An exposed stretch of protein backbone poses a problem of geometry: its polar groups are already satisfied by water, and a binder must replace that water with well-aimed hydrogen bonds. The site considered here, on an archaeal DsrE family protein, offered such backbone where a helix ran into a loop, with charged side chains nearby. The binder was a nanobody of 116 residues.

Target sequence: MCGKLLVVILSGDDQYKVQWGLRLALNSYRHPYGEKLVDDVKVLLFGLGCSIVNPKMPYYEKFKERINALTDASVEVATCVSIVKQINLEEESKVLGIKLVHASVYTSQCVSEGYTIMTF

Starting nanobody: QVQLVESGGGLVRTGGSLRLSCAASGSLSGPFQRKWYRQAPGLQREWIATIMPEGRAGYASSVEGRFTGSRENEETVYLYLNNLEPEDTAVYYCEVHDNYPGRDYWGQGTQVTVSS

The predicted pose of the binder on its target:
Amino acid sequence: MCGKLLVVILSGDDQYKVQWGLRLALNSYRHPYGEKLVDDVKVLLFGLGCSIVNPKMPYYEKFKERINALTDASVEVATCVSIVKQINLEEESKVLGIKLVHASVYTSQCVSEGYTIMTF
Amino acid sequence: QVQLVESGGGLVRTGGSLRLSCAASGSLSGPFQRKWYRQAPGLQREWIATIMPEGRAGYASSVEGRFTGSRENEETVYLYLNNLEPEDTAVYYCEVHDNYPGRDYWGQGTQVTVSS
Repeated sequence: MCGKLLVVILSGDDQYKVQWGLRLALNSYRHPYGEKLVDDVKVLLFGLGCSIVNPKMPYYEKFKERINALTDASVEVATCVSIVKQINLEEESKVLGIKLVHASVYTSQCVSEGYTIMTF
Repeated sequence: QVQLVESGGGLVRTGGSLRLSCAASGSLSGPFQRKWYRQAPGLQREWIATIMPEGRAGYASSVEGRFTGSRENEETVYLYLNNLEPEDTAVYYCEVHDNYPGRDYWGQGTQVTVSS
């Protein structure tokens, strides 16, 4: 029993934090060290992190590749529906298979289910 | 060896329905996202749906409410096309992105033609 992790990407303007946060999420769930390091991982894009799906973003192709790797591994990636509607990235989020959620409800549910939260 | 095969296209009247299938073989079969695109003559390929490994689906606004995606298993997903209109006439493609080796795989497409 290894616990559960919620990785929150807040710093969408910092490509290193974004990429390392997404990489940590994947590697914590499964990957080169062998089997799973934790029982479940979820990723939430919030604040400026919601903007990483913008195709005009510097490093967008790297962000897309990281998100695809997460979803291929069955790691849930979610984003704040209110923010993506305000910045007109709702469809870009859906194209990538990202779940649209109300961030306060989503994080509260993760807390109640015993997720440890890390922010990037 | 590895393939995506779309099927189920055909000729239908306005208001009609079709079910498209996408079958993946080999390393493309698995718990991966399956995406549907379409391309009408003279237009660029348009994303229409993403079906997640667990079955949840997201849709382009142009088809939301009319089209429904579902996953049968790791090999096969469906796209149900309802209330079809002439502007839905296109070749419909299935796509998988495989991060290892970092490649998009496309099927050959299935033609959907909606007559008025």

All structures and binding outcomes here were predicted by computation, not measured. Residues are numbered sequentially along each chain, not by an antibody convention.

In the starting model, the nanobody's Gln33, Lys35, Thr50 and Arg56 hydrogen-bonded to the target backbone from Val95 to Gly97. Phe32, in the first binding loop (CDR1), lay against target Asp72, while Asn99 in CDR3 reached the backbone of target Glu65. Each candidate was built on the best design so far, called the working design, and compared with it.

## Candidate 1

Thr50→Gln and Tyr59→Glu were assessed together, and the verdict was a large predicted loss. In CDR2, Thr50 had bonded to the backbone of target Val95, while Tyr59 had only grazed target Lys94. The variant could not be placed reliably, and neither change could be blamed alone.

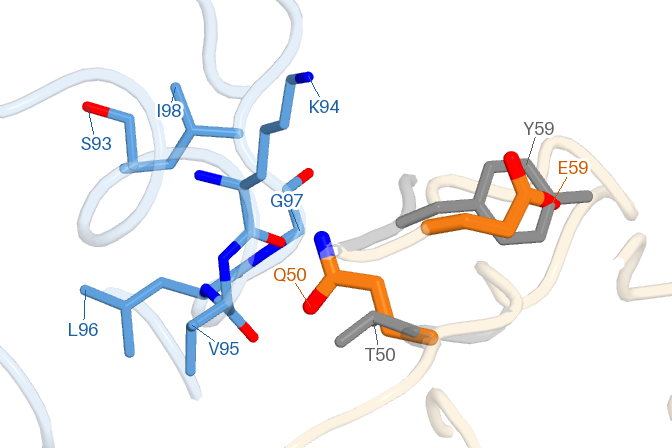
Thr50→Gln and Tyr59→Glu overlaid on the earlier pose near target Lys94 and Val95, with old side chains gray, new ones orange and target residues blue. Each close-up shows one of several predicted models, with close polar atoms joined by dashes; the text goes by what most predictions agree on, which may be fewer bonds.

## Candidate 2

With Thr50→Pro and Tyr100→Val, predicted binding went down sharply. No dependable complex emerged. Tyr100 in CDR3 had made no steady contact, whereas proline removed the hydroxyl of Thr50 and may have distorted its strand, although the two effects were not separated.

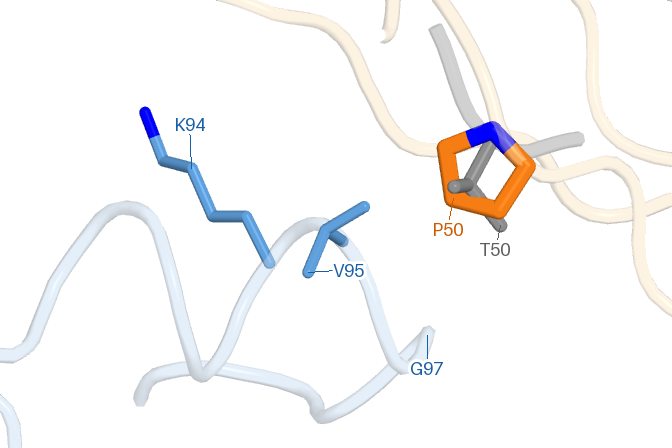
Thr50→Pro beside target Lys94, Val95 and Gly97.

## Candidate 3

The modelled interface after Arg56→Asn was plausibly far less stable. This CDR2 arginine had bonded to the backbone of target Gly97 and rested against target Lys99. Asparagine was probably too short to do the same, though its placement remained uncertain.

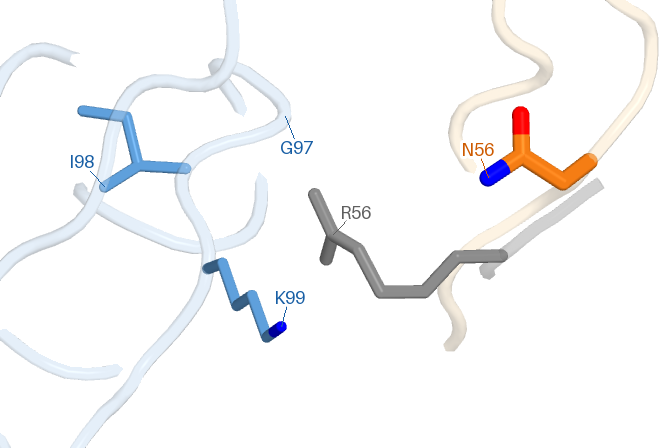
Arg56→Asn near target Gly97, Ile98 and Lys99.

## Candidate 4

When introduced into this binder, Phe32→Tyr improved predicted binding. Both rings lay against target Asp72, so the contacts did not explain the gain, although a more polar ring may better suit a carboxylate neighbour. Tyr32 entered the working design.

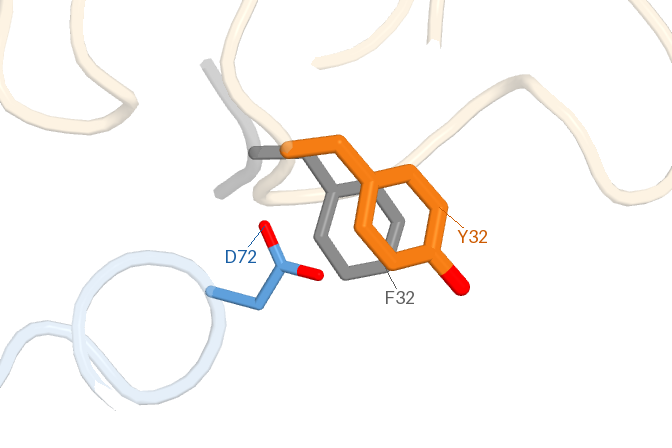
Phe32→Tyr beside target Asp72.

## Candidate 5

The form carrying Gln33→Thr and Asn99→Thr was predicted to grip the target far less tightly. Gln33 had bonded to target Thr71 and the Leu96 backbone, and Asn99 to the target's Glu65 backbone. Short, branched threonines may have missed these partners, but no trustworthy arrangement was found.

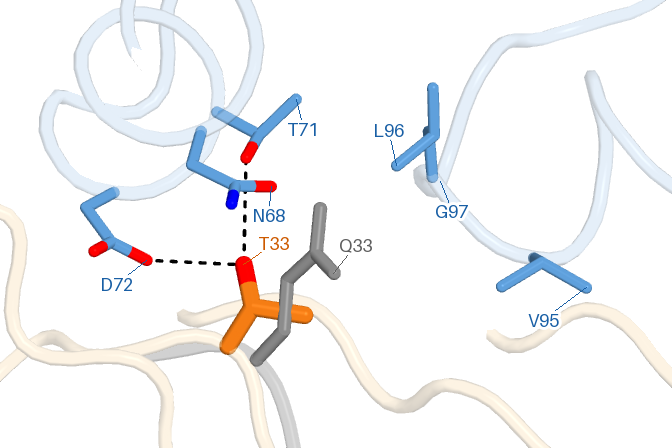
Gln33→Thr near target Thr71 and Leu96.

## Candidate 6

For Pro53→Ile, the computed verdict was a large loss. Pro53 had only brushed target Thr71 and Ser74, and the variant had no convincing bound position. Such light contacts explained little; the proline may instead have maintained the shape of CDR2.

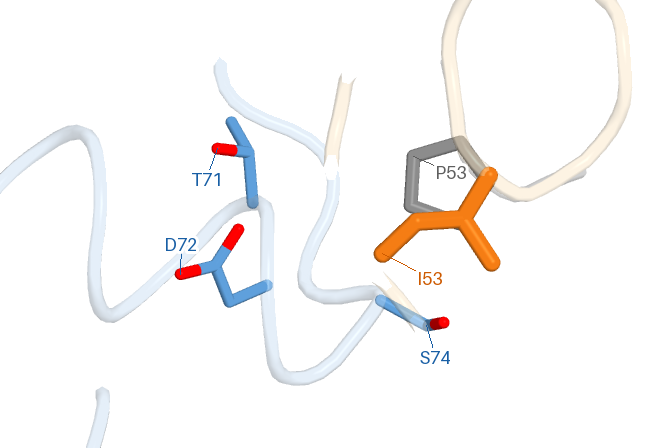
Pro53→Ile near target Thr71, Asp72 and Ser74.

## Candidate 7

With Pro31→Ser and Gly58→Asn, predicted binding went up greatly. Gly58 had lacked a steady partner, but Asn58 bonded to the backbone of target Lys94 and Ile98 and nestled against that lysine. The backbone of binder Tyr59 also gained a bond to target Lys94. Position 31 still only skimmed target Asp72, so the contacts pointed to the asparagine, although it was not tested alone. Both changes were carried forward.

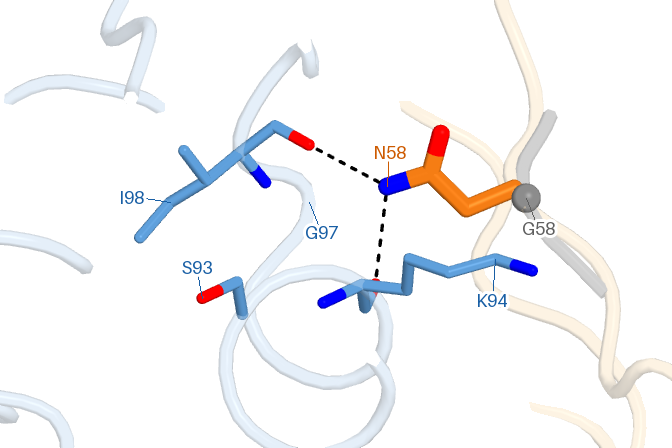
Gly58→Asn among target Ser93, Lys94, Gly97 and Ile98.

## Candidate 8

After Tyr32→Arg and Tyr59→Gln, the modelled interface was plausibly more stable. Arg32 stayed against target Asp72 and added a salt bridge, a possible source of the gain. Position 59 kept its bond to target Lys94, made through the binder's backbone, while binder Asn99 lost some packing against target Glu65. Both changes joined the working design.

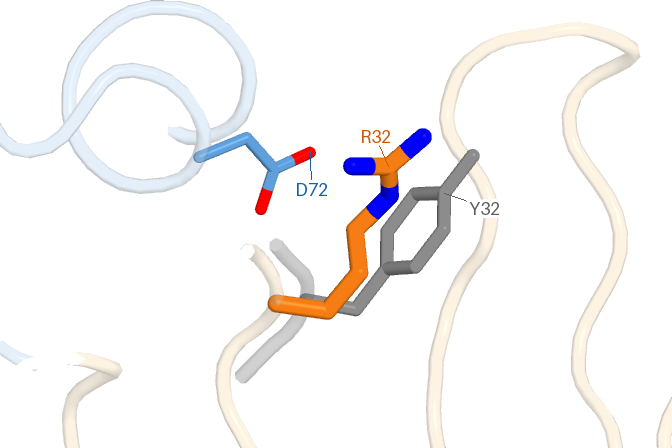
Tyr32→Arg beside target Asp72.

## Candidate 9

Introducing Arg56→Ile and Asn58→Val severely impaired predicted binding. The original pair had bonded to the target backbone at Gly97, Lys94 and Ile98. Hydrocarbon side chains cannot make such bonds, which may be why no credible complex was obtained.

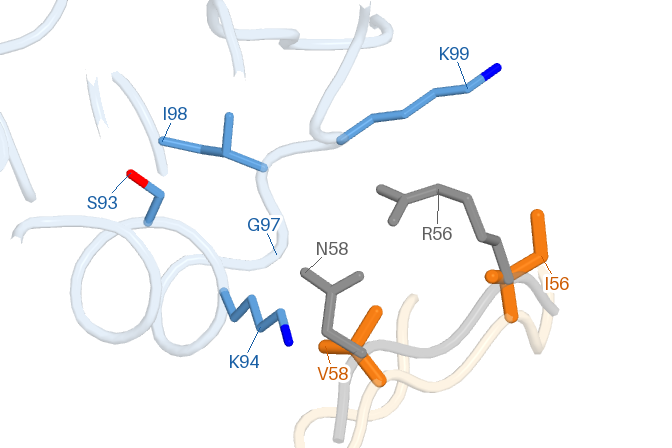
Asn58→Val and Arg56→Ile near target Lys94, Gly97, Ile98 and Lys99.

## Candidate 10

The Ser31→Arg and Arg32→Gln form was expected to grip about as tightly as the working design. Both new residues merely brushed target Asp72. The salt bridge disappeared, as did the bond from binder Asn99 to target Glu65, suggesting that neither was indispensable. The changes were not kept.

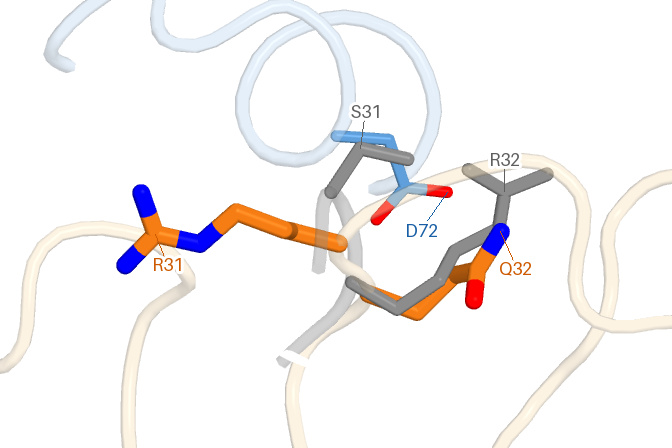
Arg32→Gln and Ser31→Arg beside target Asp72.

## Candidate 11

Arg56→Gln with Asn58→Met drew a verdict of heavy predicted loss. Gln56 made no lasting contact, and Met58 lay against target Lys94, Gly97 and Ile98 without hydrogen bonding. That packing, and a new bond from binder Glu54 to target Ser74, apparently could not replace the bonds to the backbone.

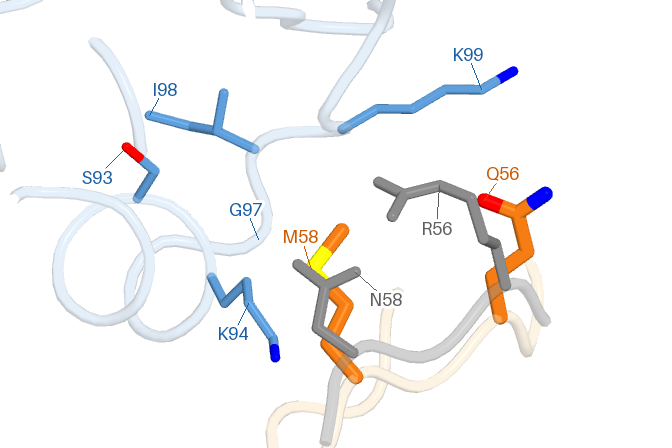
Asn58→Met and Arg56→Gln near target Lys94, Gly97, Ile98 and Lys99.

## Candidate 12

With Gln33→Met and Thr50→Ala, predicted binding stayed about level. Both positions gave up their hydrogen bonds, and binder Trp47 lost its packing with target Glu91. In possible compensation, Met33 settled against target Leu96, binder Pro53 met target Thr71, and binder Ser61 bonded to target Glu91. The working design was unchanged.

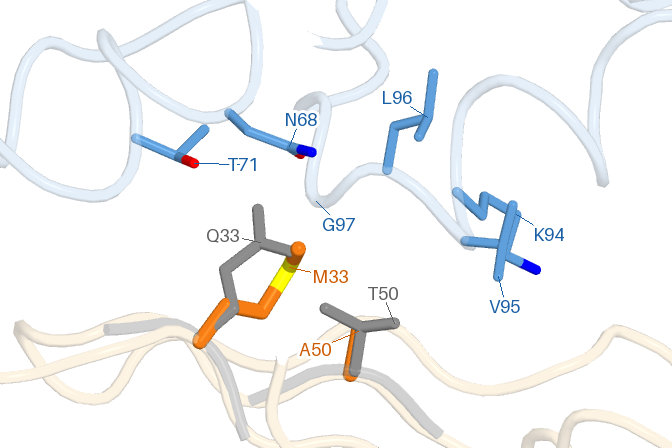
Gln33→Met and Thr50→Ala near target Thr71, Val95 and Leu96.

## Candidate 13

The computed interface after Arg32→Ile and Arg56→Asp was plausibly less stable. Ile32 still lay against target Asp72 but could not pair with its charge, and Asp56 lost hold of target Gly97 and Lys99. New contacts from binder Gln33 and Pro53 around target Asp72 seemed insufficient to compensate.

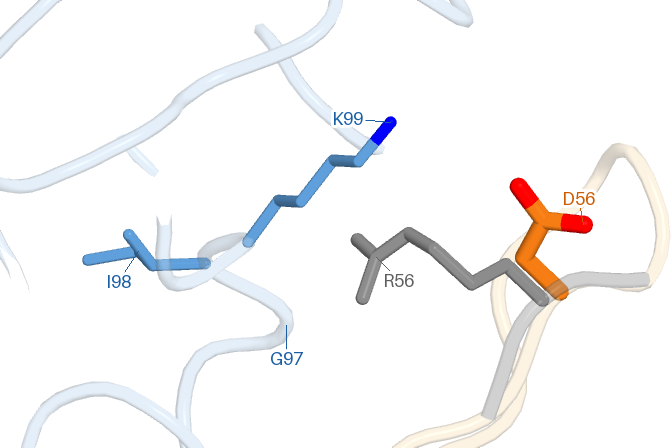
Arg56→Asp near target Gly97, Ile98 and Lys99.

## Candidate 14

Placed in this binder, Ser31→Arg and Thr50→Leu greatly impaired predicted binding. Position 31 remained peripheral. Leu50 traded the bond to target Val95 for contact with target Gly97, and binder Gln33 and Asn99 lost their bonds to the target backbone. The larger leucine may have crowded the interface.

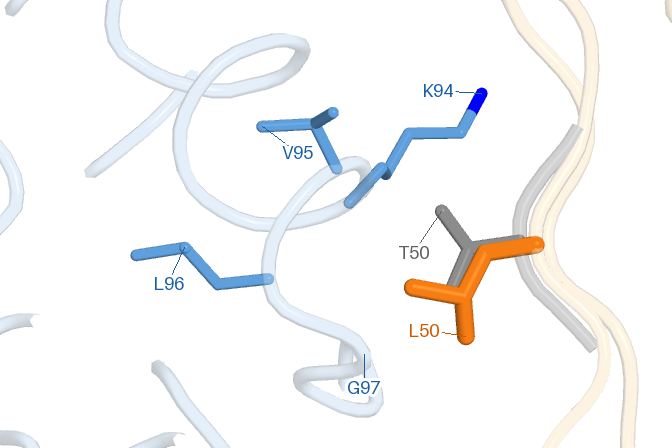
Thr50→Leu beside target Val95, Leu96 and Gly97.

## Candidate 15

The Lys35→Tyr and Asn99→Gln form was predicted to hold the target much less tightly. The bonds to the backbone of target Val95 and Glu65 gave way to glancing contacts. Binder Arg32 also lost its salt bridge and Gln33 its bond to target Leu96, while new contacts formed around target Asp72, suggesting a shifted fit.

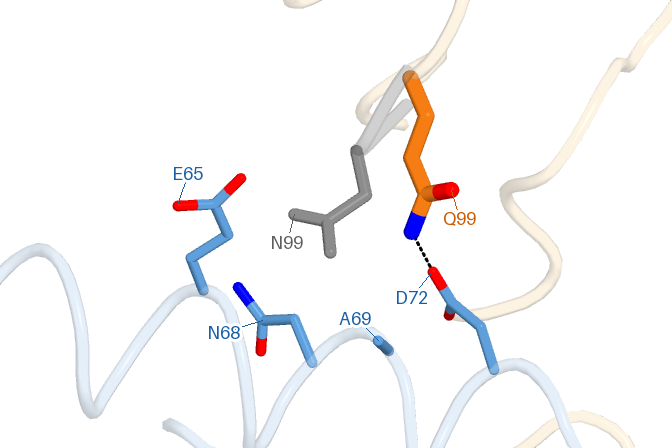
Asn99→Gln near target Glu65, Asn68, Ala69 and Asp72.

## Candidate 16

Arg56→Tyr was assessed alone, and the verdict was a predicted loss. The ring preserved contact with target Lys99 but not the bond to the target's Gly97 backbone. Although binder Thr50 gained packing against target Val95, bulk at position 56 appeared to supply only part of what arginine had.

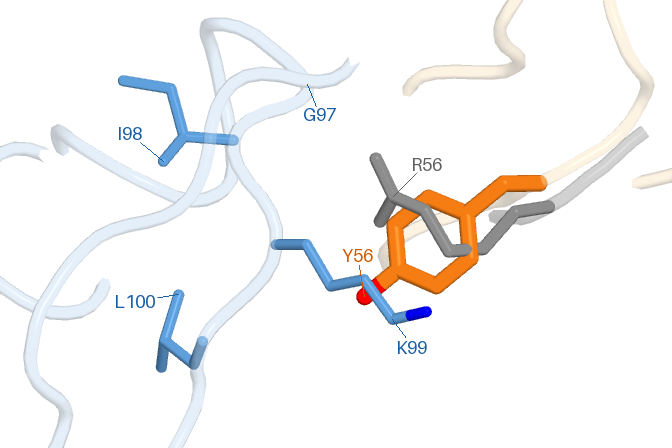
Arg56→Tyr near target Gly97 and Lys99.

## Candidate 17

With Lys35→Ser and Thr50→Ala, predicted binding went down. Both positions lost their bonds to the backbone of target Val95, and binder Gln33 switched to it, abandoning target Thr71 and Leu96. Because Ala50 had been tolerated in candidate 12, losing the lysine was the likelier cause, though this was not isolated.

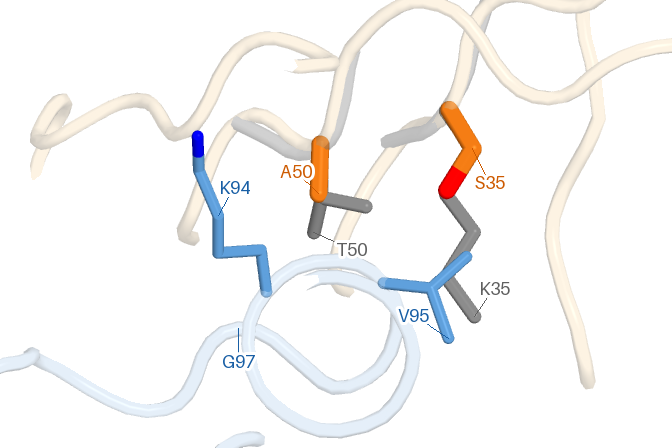
Thr50→Ala and Lys35→Ser near target Lys94, Val95 and Gly97.

## Candidate 18

After Arg32→Gly and Arg56→Asp, the modelled interface was plausibly less stable. Glycine gave up the salt bridge and most contact with target Asp72, while Asp56 again found no steady partner. The resemblance to candidate 13 suggested that their shared change at position 56 mattered more.

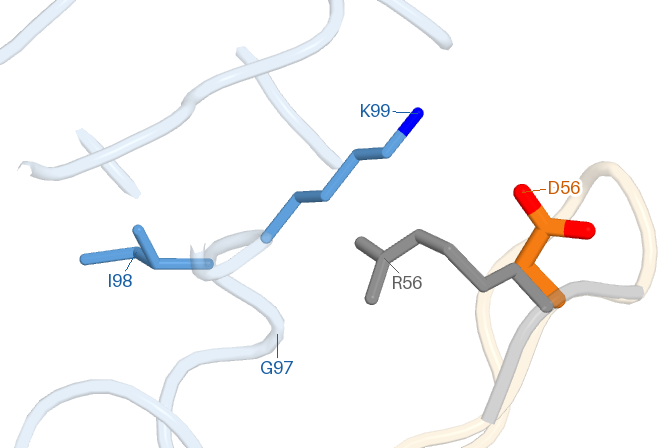
Arg56→Asp beside target Gly97, Ile98 and Lys99.

## Candidate 19

Introducing Ser31→His and Asn99→Gln had essentially no effect on predicted binding. His31 bonded to target Ser74, and Gln99 kept the bond to target Glu65 while touching target Ala69, but binder Arg32 lost its salt bridge. Tolerance of Gln99 here cast suspicion on Tyr35 in candidate 15. Neither change was retained.

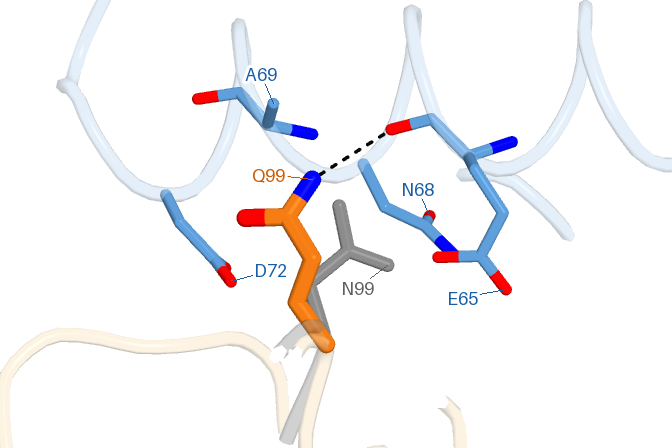
Asn99→Gln beside target Glu65 and Ala69.

## What the predictions favored

The best design overall was candidate 8, predicted to bind far better than the start. It carried Pro31→Ser, Phe32→Arg (by way of tyrosine), Gly58→Asn and Tyr59→Gln.

Final nanobody: QVQLVESGGGLVRTGGSLRLSCAASGSLSGSRQRKWYRQAPGLQREWIATIMPEGRANQASSVEGRFTGSRENEETVYLYLNNLEPEDTAVYYCEVHDNYPGRDYWGQGTQVTVSS

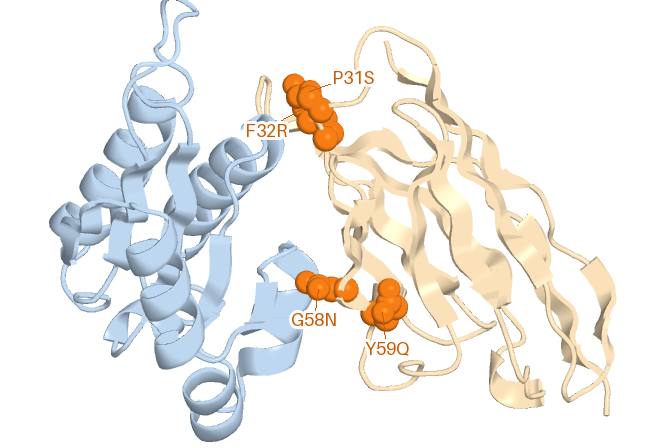
The final complex, with the target pale blue, the binder pale orange and side chains that differ from the start as orange spheres.

Above all, the predictions favored polar side chains able to reach the target backbone from Lys94 to Ile98: long donors at binder Lys35 and Arg56, and a compact amide at Asn58. Gln33 and Thr50 added to this network, although a methionine and alanine pair could stand in for them. Binder Trp47 and Met52 supplied packing, and Glu64 a salt bridge to target Lys94, but these were never varied.

The other contacts seemed more forgiving. Arginine at binder position 32 complemented target Asp72 without being essential, position 31 accepted several residues, and either amide at position 99 could reach target Glu65.

The predictions argued against replacing Pro53, putting a bulky residue or proline at position 50, or exchanging the donors at positions 35 and 58, though the evidence for the last three positions came from paired changes. Their most consistent preference was to keep Arg56, since every candidate without it was predicted to bind more weakly.